Student: The target is an HTH marR-type domain-containing protein from Actinomycetes.

Target sequence: MSSTCFQLGVAGAQITRSFSLLIQHTGLTHKQVGLLAVVDADQASSQREIASQLGVTPSLVVSLVDQLASIGAVRRTRSQTDRRVQVVEITDEGRQLLRLATDAAKKLDVELHKHLSPADLQALDRLLPALLRTSSVAASNRP

Starting antibody Fv: VH: QVQLVESGPGRVKPSQTLSLTCTVSGDSISGRFSRWNWIRQPAGKELEWIGRINSAGITVYNPSLKSRVTISVDRSKNEFSLTLNSVTAADTAVYFCGRANFFTGDDYWGQGTLVTVSS VL: AIQMTQSPSTLSASVGDRVTITCRASQDISYKLAWYQQKPGKAPKLLIYDLDRLASGVPTRFSGSGSGTEFTLTISSLQPDDFASYYCQQRGRVRTFGRGTKVEIK

Co-folded model of the target and the binder:
Amino acid sequence: MSSTCFQLGVAGAQITRSFSLLIQHTGLTHKQVGLLAVVDADQASSQREIASQLGVTPSLVVSLVDQLASIGAVRRTRSQTDRRVQVVEITDEGRQLLRLATDAAKKLDVELHKHLSPADLQALDRLLPALLRTSSVAASNRP
Amino acid sequence: QVQLVESGPGRVKPSQTLSLTCTVSGDSISGRFSRWNWIRQPAGKELEWIGRINSAGITVYNPSLKSRVTISVDRSKNEFSLTLNSVTAADTAVYFCGRANFFTGDDYWGQGTLVTVSS
Amino acid sequence: AIQMTQSPSTLSASVGDRVTITCRASQDISYKLAWYQQKPGKAPKLLIYDLDRLASGVPTRFSGSGSGTEFTLTISSLQPDDFASYYCQQRGRVRTFGRGTKVEIK
Repeated sequence: MSSTCFQLGVAGAQITRSFSLLIQHTGLTHKQVGLLAVVDADQASSQREIASQLGVTPSLVVSLVDQLASIGAVRRTRSQTDRRVQVVEITDEGRQLLRLATDAAKKLDVELHKHLSPADLQALDRLLPALLRTSSVAASNRP
Repeated sequence: QVQLVESGPGRVKPSQTLSLTCTVSGDSISGRFSRWNWIRQPAGKELEWIGRINSAGITVYNPSLKSRVTISVDRSKNEFSLTLNSVTAADTAVYFCGRANFFTGDDYWGQGTLVTVSS
Repeated sequence: AIQMTQSPSTLSASVGDRVTITCRASQDISYKLAWYQQKPGKAPKLLIYDLDRLASGVPTRFSGSGSGTEFTLTISSLQPDDFASYYCQQRGRVRTFGRGTKVEIK
């Protein structure tokens, strides 16, 4: 099947597998890296906010936070702006692991770009945002 | 290519509300890894970060402005906006909107728009 | 809030000079330090992020160094295009800019 939806799914899975292999030495999964990146960018986030940003279930976020806390990469604390709210914070160990993972992501980008012409890269820059807008419109049309 | 354009009134009277919109083209405001920033610079002075919003609607504000500032998104128009209440002459500045990707550290900035607070 | 103390405020230099600008954070910010260049009437341009990583398209004469609370931007051989203002930024949850350093023709 050559549908755009199916092909994008296959390509995404292949890229994710390649990324997972590149970060294998860190002991992290790609989802754990995603959580670290979100938390690092915001310094602290509630588990509900993390689930929304990653596009995953709250139960998966709880599991990812537990796994990362067990290796000292994150910790749970009280929000500075609302002390009734528990948030997830990245630790110095988590930042070190994240830096290794982001270096791997940049290396993967270099490899992906090797096989694309400049015109292909320009097309990707145009098409990816357009595809994300289509997804947003579809979500807003809920019954 | 990504473009950011600030728009809004060039003059606002003291005690009123400053409202600006940043129109985004060449990228989606709903991108999970993008952060959408507002920054300002008074004439001849240093840059001041105002705050940011992400795709989930999470905002972080400069504490010095937090009581007066709101940042929001309009996904249908691919825009994000700044509201600053109770303005004074000290709020006169060039206002920039910006996009940052937190994996690569790359930034894109608009050209800026001057807002003058005067009677 | 994290305060960023940037020095010098103004620096006079000639083409070819080695230029050093420093930035000190009021508390440890790890690697979360960026450097920006700004020319009059223009938006800032990112030079260095994550302490020592060159942004895309930035010449290799620019480099960043430091750790924890003390950081340095170095221009190894100043070019005519490098006369501008330079800002450090700490990139924690709340972002803070230094006051800037204006690099002028001697």

Tutor: All structures and outcomes here are model predictions, not experimental measurements.

Student: What happens with L:R53N and L:V94L, numbering sequentially along each chain?

Tutor: Predicted binding is about the same, so the starting design remains the reference. H: and L: mark the antibody's heavy and light chains, and unprefixed residues are the target's. L:Arg53 forms a salt bridge with Asp103 but sits near the positive Arg99 and Lys106. Asparagine gives up both attraction and repulsion, which may cancel. Neither side chain at L:94 makes steady contact. The pose also shifts, bringing H:Phe103 against Leu132.

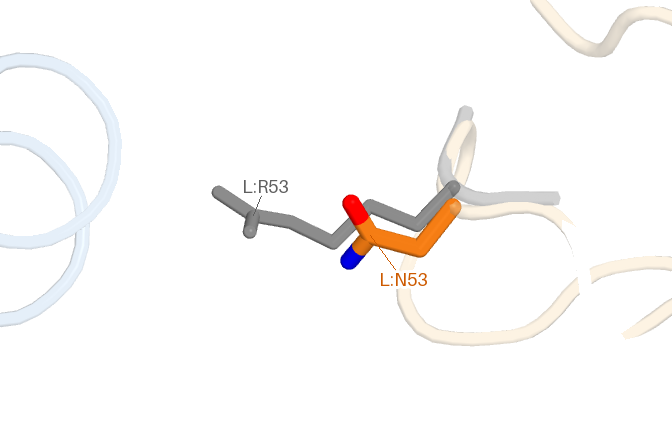
L:R53N with the old binder overlaid on the new pose, old side chain gray and new orange; target residues, blue in these close-ups, are too distant to appear. Dashes in these pictures mark polar contacts in a single prediction; the text counts only contacts that most of the models share.

Student: How about H:G26F, H:R35P and L:R93T?

Tutor: The modelled interaction gets weaker. In the reference, H:Gly26 has no steady contact, H:Arg35 grazes Ala41 and L:Arg93 rests against Asp42. The mutant cannot be placed reliably, so its contacts are unknown. Proline might distort the backbone, but no edit can be singled out.

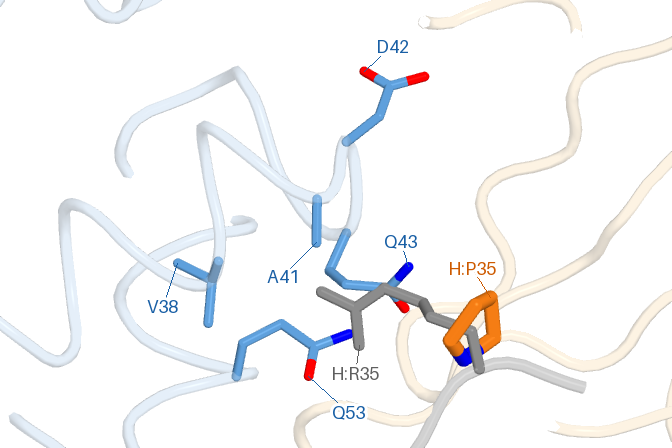
H:R35P with Val38, Ala41, Asp42, Gln43 and Gln53.

Student: And H:R35K, L:Y31L and L:R53W?

Tutor: Predicted binding is weaker, and the pose is uncertain. Lysine keeps the charge at H:35, leucine replaces the ring lying against Arg99, and tryptophan cannot form the Asp103 salt bridge. The first mutant loses that bridge without a net cost, so its loss alone is an unconvincing explanation.

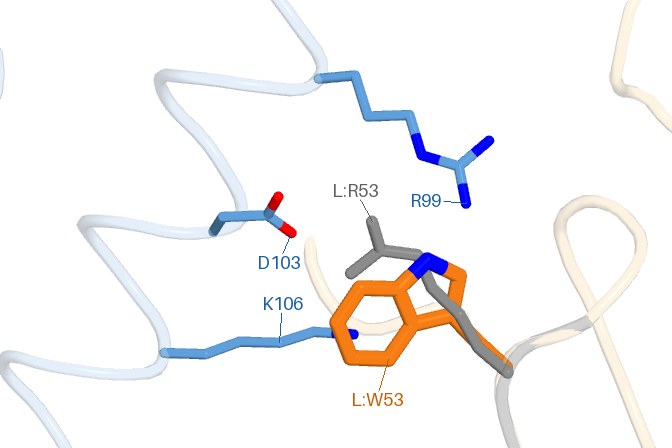
L:R53W overlaid on the reference pose, with Arg99, Asp103 and Lys106.

Student: What do H:N54R, L:K32R and L:R93K do?

Tutor: They weaken the modelled interaction. The reference has H:Asn54 hydrogen-bonded to Gln53, L:Lys32 paired with Asp40 and L:Arg93 against Asp42. Positive side chains look reasonable near these acids, but no dependable pose emerges, and the contacts don't explain the result.

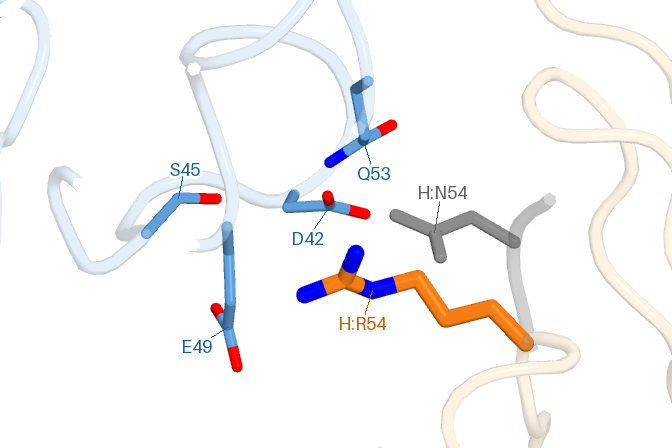
H:N54R with Asp42, Ser45, Glu49 and Gln53.

Student: Suppose the edits are H:S28Y, H:N54A and L:R53L.

Tutor: Weaker binding is predicted. Tyrosine adds bulk where H:Ser28 meets Arg133, while alanine and leucine remove the groups that bond to Gln53 and Asp103. Losing both polar links may matter, though the new placement is too doubtful to tell.

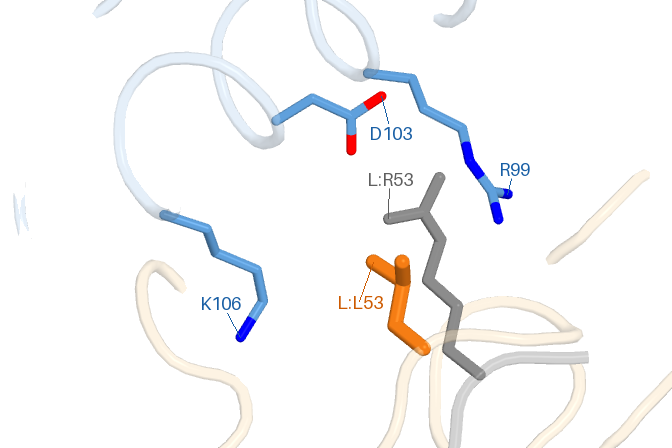
L:R53L with Arg99, Asp103 and Lys106.

Student: What about H:N54Q, L:K32V and L:R93Q?

Tutor: The modelled interaction is weaker, with no settled pose. Glutamine lengthens the amide that bonds to Gln53, and the light-chain edits remove positive charges beside Asp40 and Asp42. That plausibly suits this acidic stretch poorly.

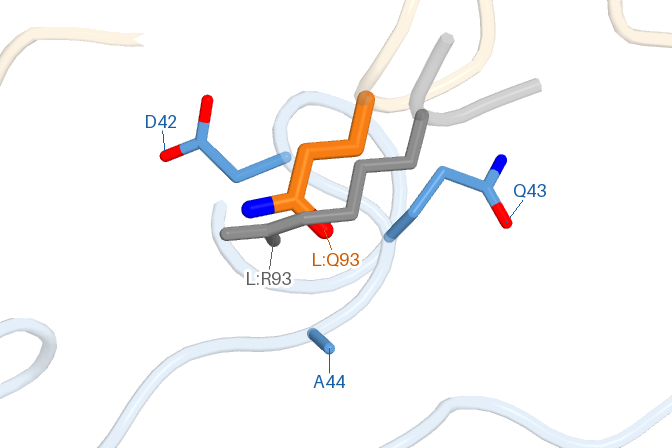
L:R93Q with Asp42, Gln43 and Ala44.

Student: How do H:N54R, H:F102V and L:Y31M fare?

Tutor: Predicted binding is stronger, and this mutant becomes the reference. Where asparagine hydrogen-bonds to Gln53, H:Arg54 lies against it and forms salt bridges with Asp42 and Glu49. H:Val102 covers the same hydrophobic patch as phenylalanine: Ala37, Val38 and Ala41. L:Met31 keeps the Arg99 contact and adds Arg95 and Gln96. The pose shifts, and H:Arg52 loses its hydrogen bond to the Ala41 backbone. The new salt bridges probably help, but H:N54R also appears in a mutant with weaker predicted binding, so the accompanying edits matter.

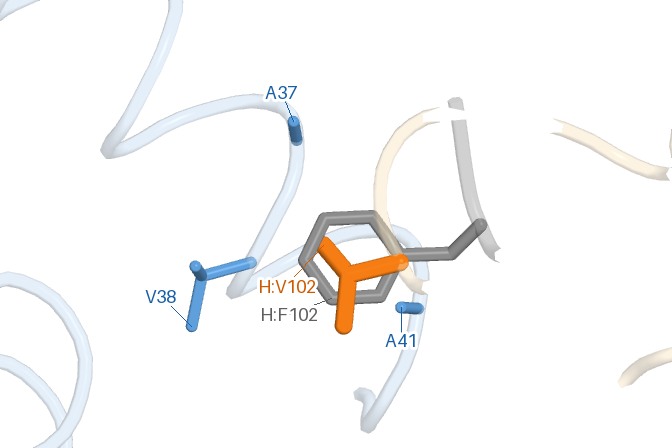
H:F102V with Ala37, Val38 and Ala41.

Student: From there, what about H:F33N, H:R52D and H:I58N?

Tutor: The modelled interaction gets weaker. H:Asn33 hydrogen-bonds to Gln53, which phenylalanine only brushes, and H:Asn58 meets Glu49 as isoleucine does. But H:Asp52 loses arginine's salt bridge with Asp42. In the shifted pose, H:Arg35 lets go of Asp42 and Gln53, and H:Arg54 of Glu49, although H:Asp27 gains a bridge to Arg133. Reversing a charge beside Asp42 likely disrupts the surrounding arginine cluster.

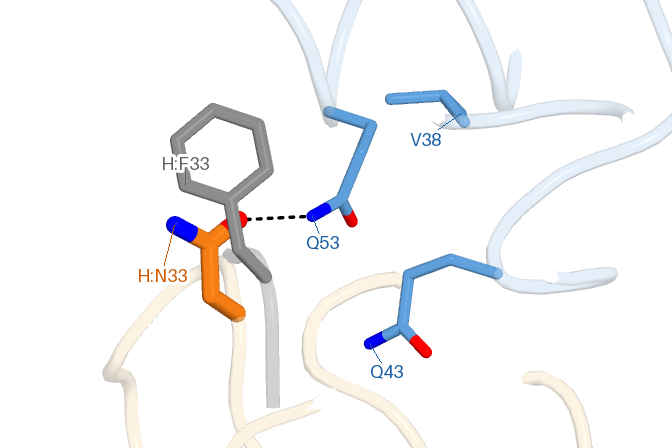
H:F33N with Val38, Gln43 and Gln53.

Student: And H:F103K with L:R93G?

Tutor: Predicted binding is far weaker, and the mutant has no trustworthy placement. H:Phe103 sits against Ala37, whereas L:Arg93 only skims Asp42 and Gln43. A charge on that hydrophobic patch could be costly, but glycine might also loosen its light-chain loop.

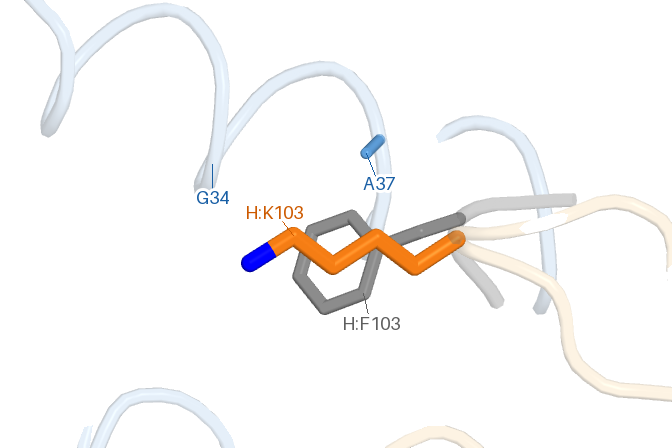
H:F103K overlaid on the reference pose, with Gly34 and Ala37.

Student: What comes of H:S28M, H:F33Y and H:R35T?

Tutor: A weaker modelled interaction, with an unresolved pose. In the reference, H:Ser28 meets Arg133, H:Phe33 brushes Val38 and Gln53, and H:Arg35 bonds to Asp42 and Gln53. Threonine lacks arginine's charge and reach. Every replacement of H:Arg35 so far accompanies weaker predicted binding, even lysine, though none is made alone.

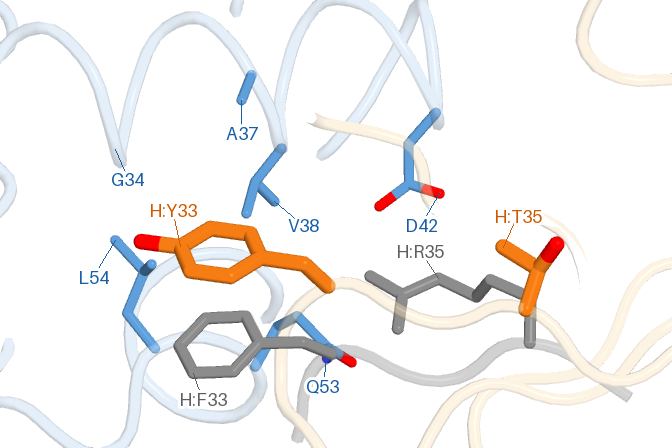
H:F33Y and H:R35T with Gly34, Ala37, Val38, Asp42, Gln53 and Leu54.

Student: How about L:K32R and L:R95K?

Tutor: The modelled interaction gets stronger, making this the reference. Like lysine, L:Arg32 bonds to both the side chain and backbone of Asp40, but it also lies against Gln43 and the target's Arg95, despite the latter's like charge. L:Lys95 gives up a faint touch on Ala41. Elsewhere, H:Phe33 settles against Val38, while H:Arg54 loses Glu49 and L:Met31 loses Arg95. Arginine's broad, flat tip may fit better here, although L:K32R also appears in an earlier mutant with weaker predicted binding.

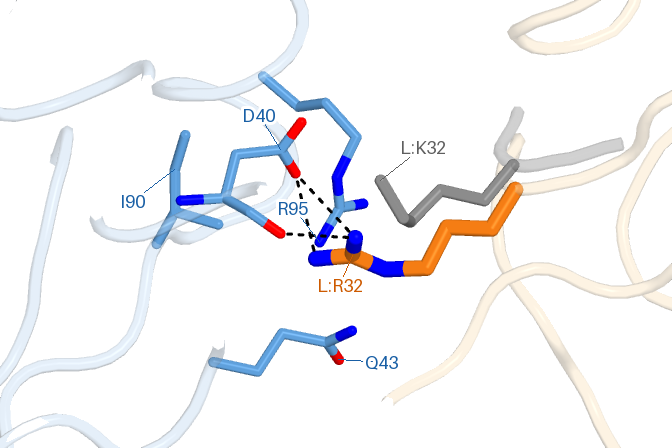
L:K32R with target residues Asp40, Gln43, Ile90 and Arg95.

Student: What do H:S34Q, H:A56D and H:G105H do?

Tutor: Predicted binding is far stronger, and all three edits carry into the reference. The old residues have no steady contacts, and the new ones make only glancing ones: H:Gln34 with Pro129, H:Asp56 with Gln53 and Thr134, and H:His105 with Asp40. The pose shifts, however. H:Asp27 now rests on Pro129, H:Ser28 on Ala130, and H:Arg32 hydrogen-bonds to the Leu132 backbone. H:Phe33 leaves Val38, and L:Arg93 loses hydrogen bonds to the backbone of Asp42 and Gln43. The benefit may be indirect, through how the first heavy-chain loop sits.

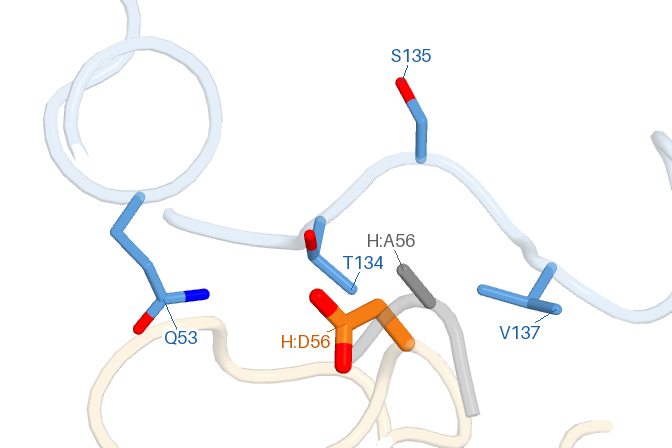
H:A56D with Gln53, Thr134, Ser135 and Val137.

Student: And H:S55N, L:A55E and L:R93L?

Tutor: Predicted binding is essentially unchanged, so the reference stays. L:Glu55 forms a salt bridge with Lys106, where alanine has no steady contact. L:Leu93 lies against Asp42, replacing a backbone hydrogen bond to Gln43, and the light touch at H:55 moves from Thr134 to Gln53. As the pose shifts, H:Arg32 bonds to the backbone of Leu54 instead of Leu132, and the contacts just gained with Pro129 and Ala130 disappear. Gains and losses seem to balance, and L:93 apparently can do without a charge here.

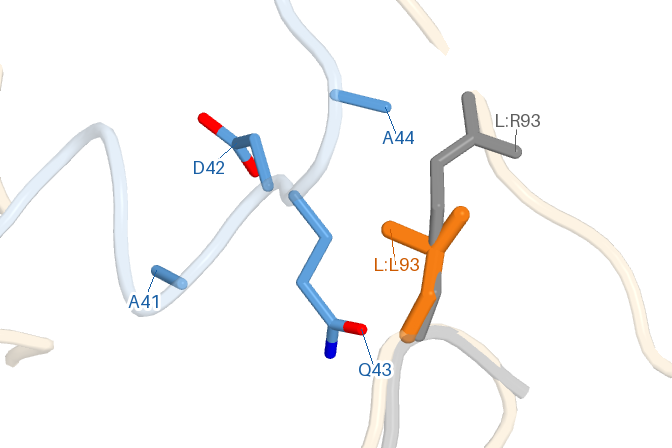
L:R93L with Ala41, Asp42, Gln43 and Ala44.

Student: What happens with L:D50V, L:L54R and L:R91Y?

Tutor: The modelled interaction gets much weaker, leaving the pose in doubt. In the reference, L:Asp50 and L:Arg91 use their backbones to bond to Arg99 and Gln43, and L:Leu54 grazes Lys106. Removing an acid and adding arginine near that basic surface could be unfavorable, and the new side chains might also displace the backbone bonds.

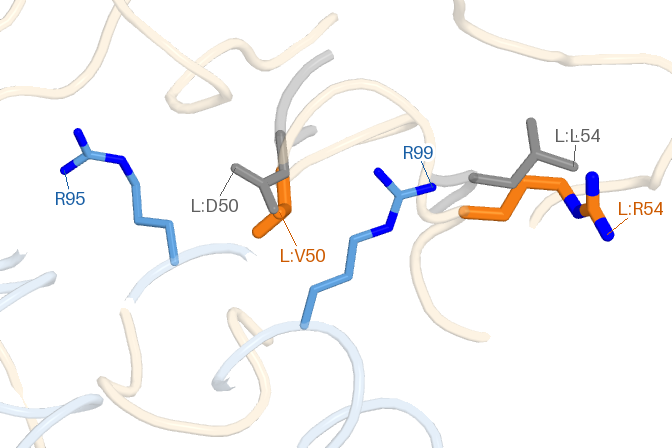
L:D50V and L:L54R with target residues Arg95 and Arg99.

Student: How about H:R32A, H:D56L and H:V102M?

Tutor: Much weaker binding is predicted. H:Arg32 lies against Gln53, Leu132 and Thr134 and hydrogen-bonds to the Leu132 backbone, whereas alanine manages only a backbone bond to Gln53. H:Leu56 trades faint contacts with Gln53 and Thr134 for Ser52 and Ser140, and H:Met102 covers the same patch as valine. The pose shifts, and the Pro129 and Ala130 contacts go. Losing the long arginine is the likeliest cause, though it is not isolated.

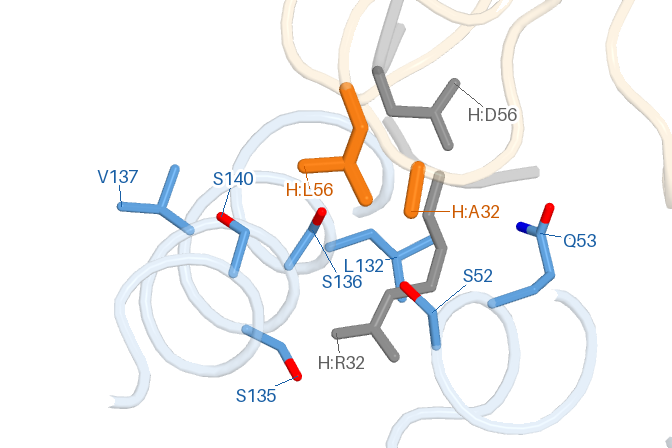
H:R32A and H:D56L with Ser52, Gln53, Leu132, Ser135, Ser136, Val137 and Ser140.

Student: Which design is best overall?

Tutor: The one carrying H:S34Q, H:N54R, H:A56D, H:F102V, H:G105H, L:Y31M, L:K32R and L:R95K. Its predicted binding is far stronger than the starting design's, and its interface is modelled with confidence.

Final sequence: VH: QVQLVESGPGRVKPSQTLSLTCTVSGDSISGRFQRWNWIRQPAGKELEWIGRIRSDGITVYNPSLKSRVTISVDRSKNEFSLTLNSVTAADTAVYFCGRANVFTHDDYWGQGTLVTVSS VL: AIQMTQSPSTLSASVGDRVTITCRASQDISMRLAWYQQKPGKAPKLLIYDLDRLASGVPTRFSGSGSGTEFTLTISSLQPDDFASYYCQQRGRVKTFGRGTKVEIK

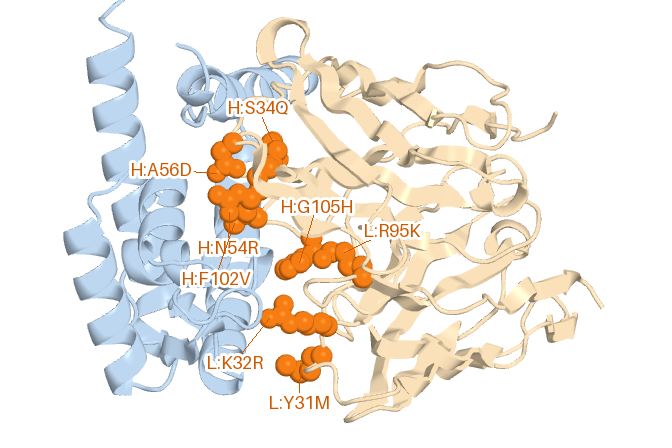
The final complex, target pale blue and binder pale orange, with side chains that differ from the start as orange spheres.

Student: What does this target want from a binder?

Tutor: The predictions favor arginines at H:35, H:52 and H:54 around Asp42, and at L:32 against Asp40. They favor hydrophobic side chains at H:102 and H:103 over the Ala37 patch, with valine sufficient at H:102. The first heavy-chain loop is best placed along Pro129 to Thr134, with a long arginine at H:32 reaching both Gln53 and Leu132. On the light chain, L:Asp52 pairs with Arg99, L:Arg53 with Asp103 and L:Tyr49 with Lys106, while the backbones of L:50, L:91 and L:93 supply hydrogen bonds.

Because the edits come in groups, the warnings are inferences: avoid an acid at H:52, a charge at H:103, a short side chain at H:32, replacing H:Arg35, and making the loop around L:50 more positive.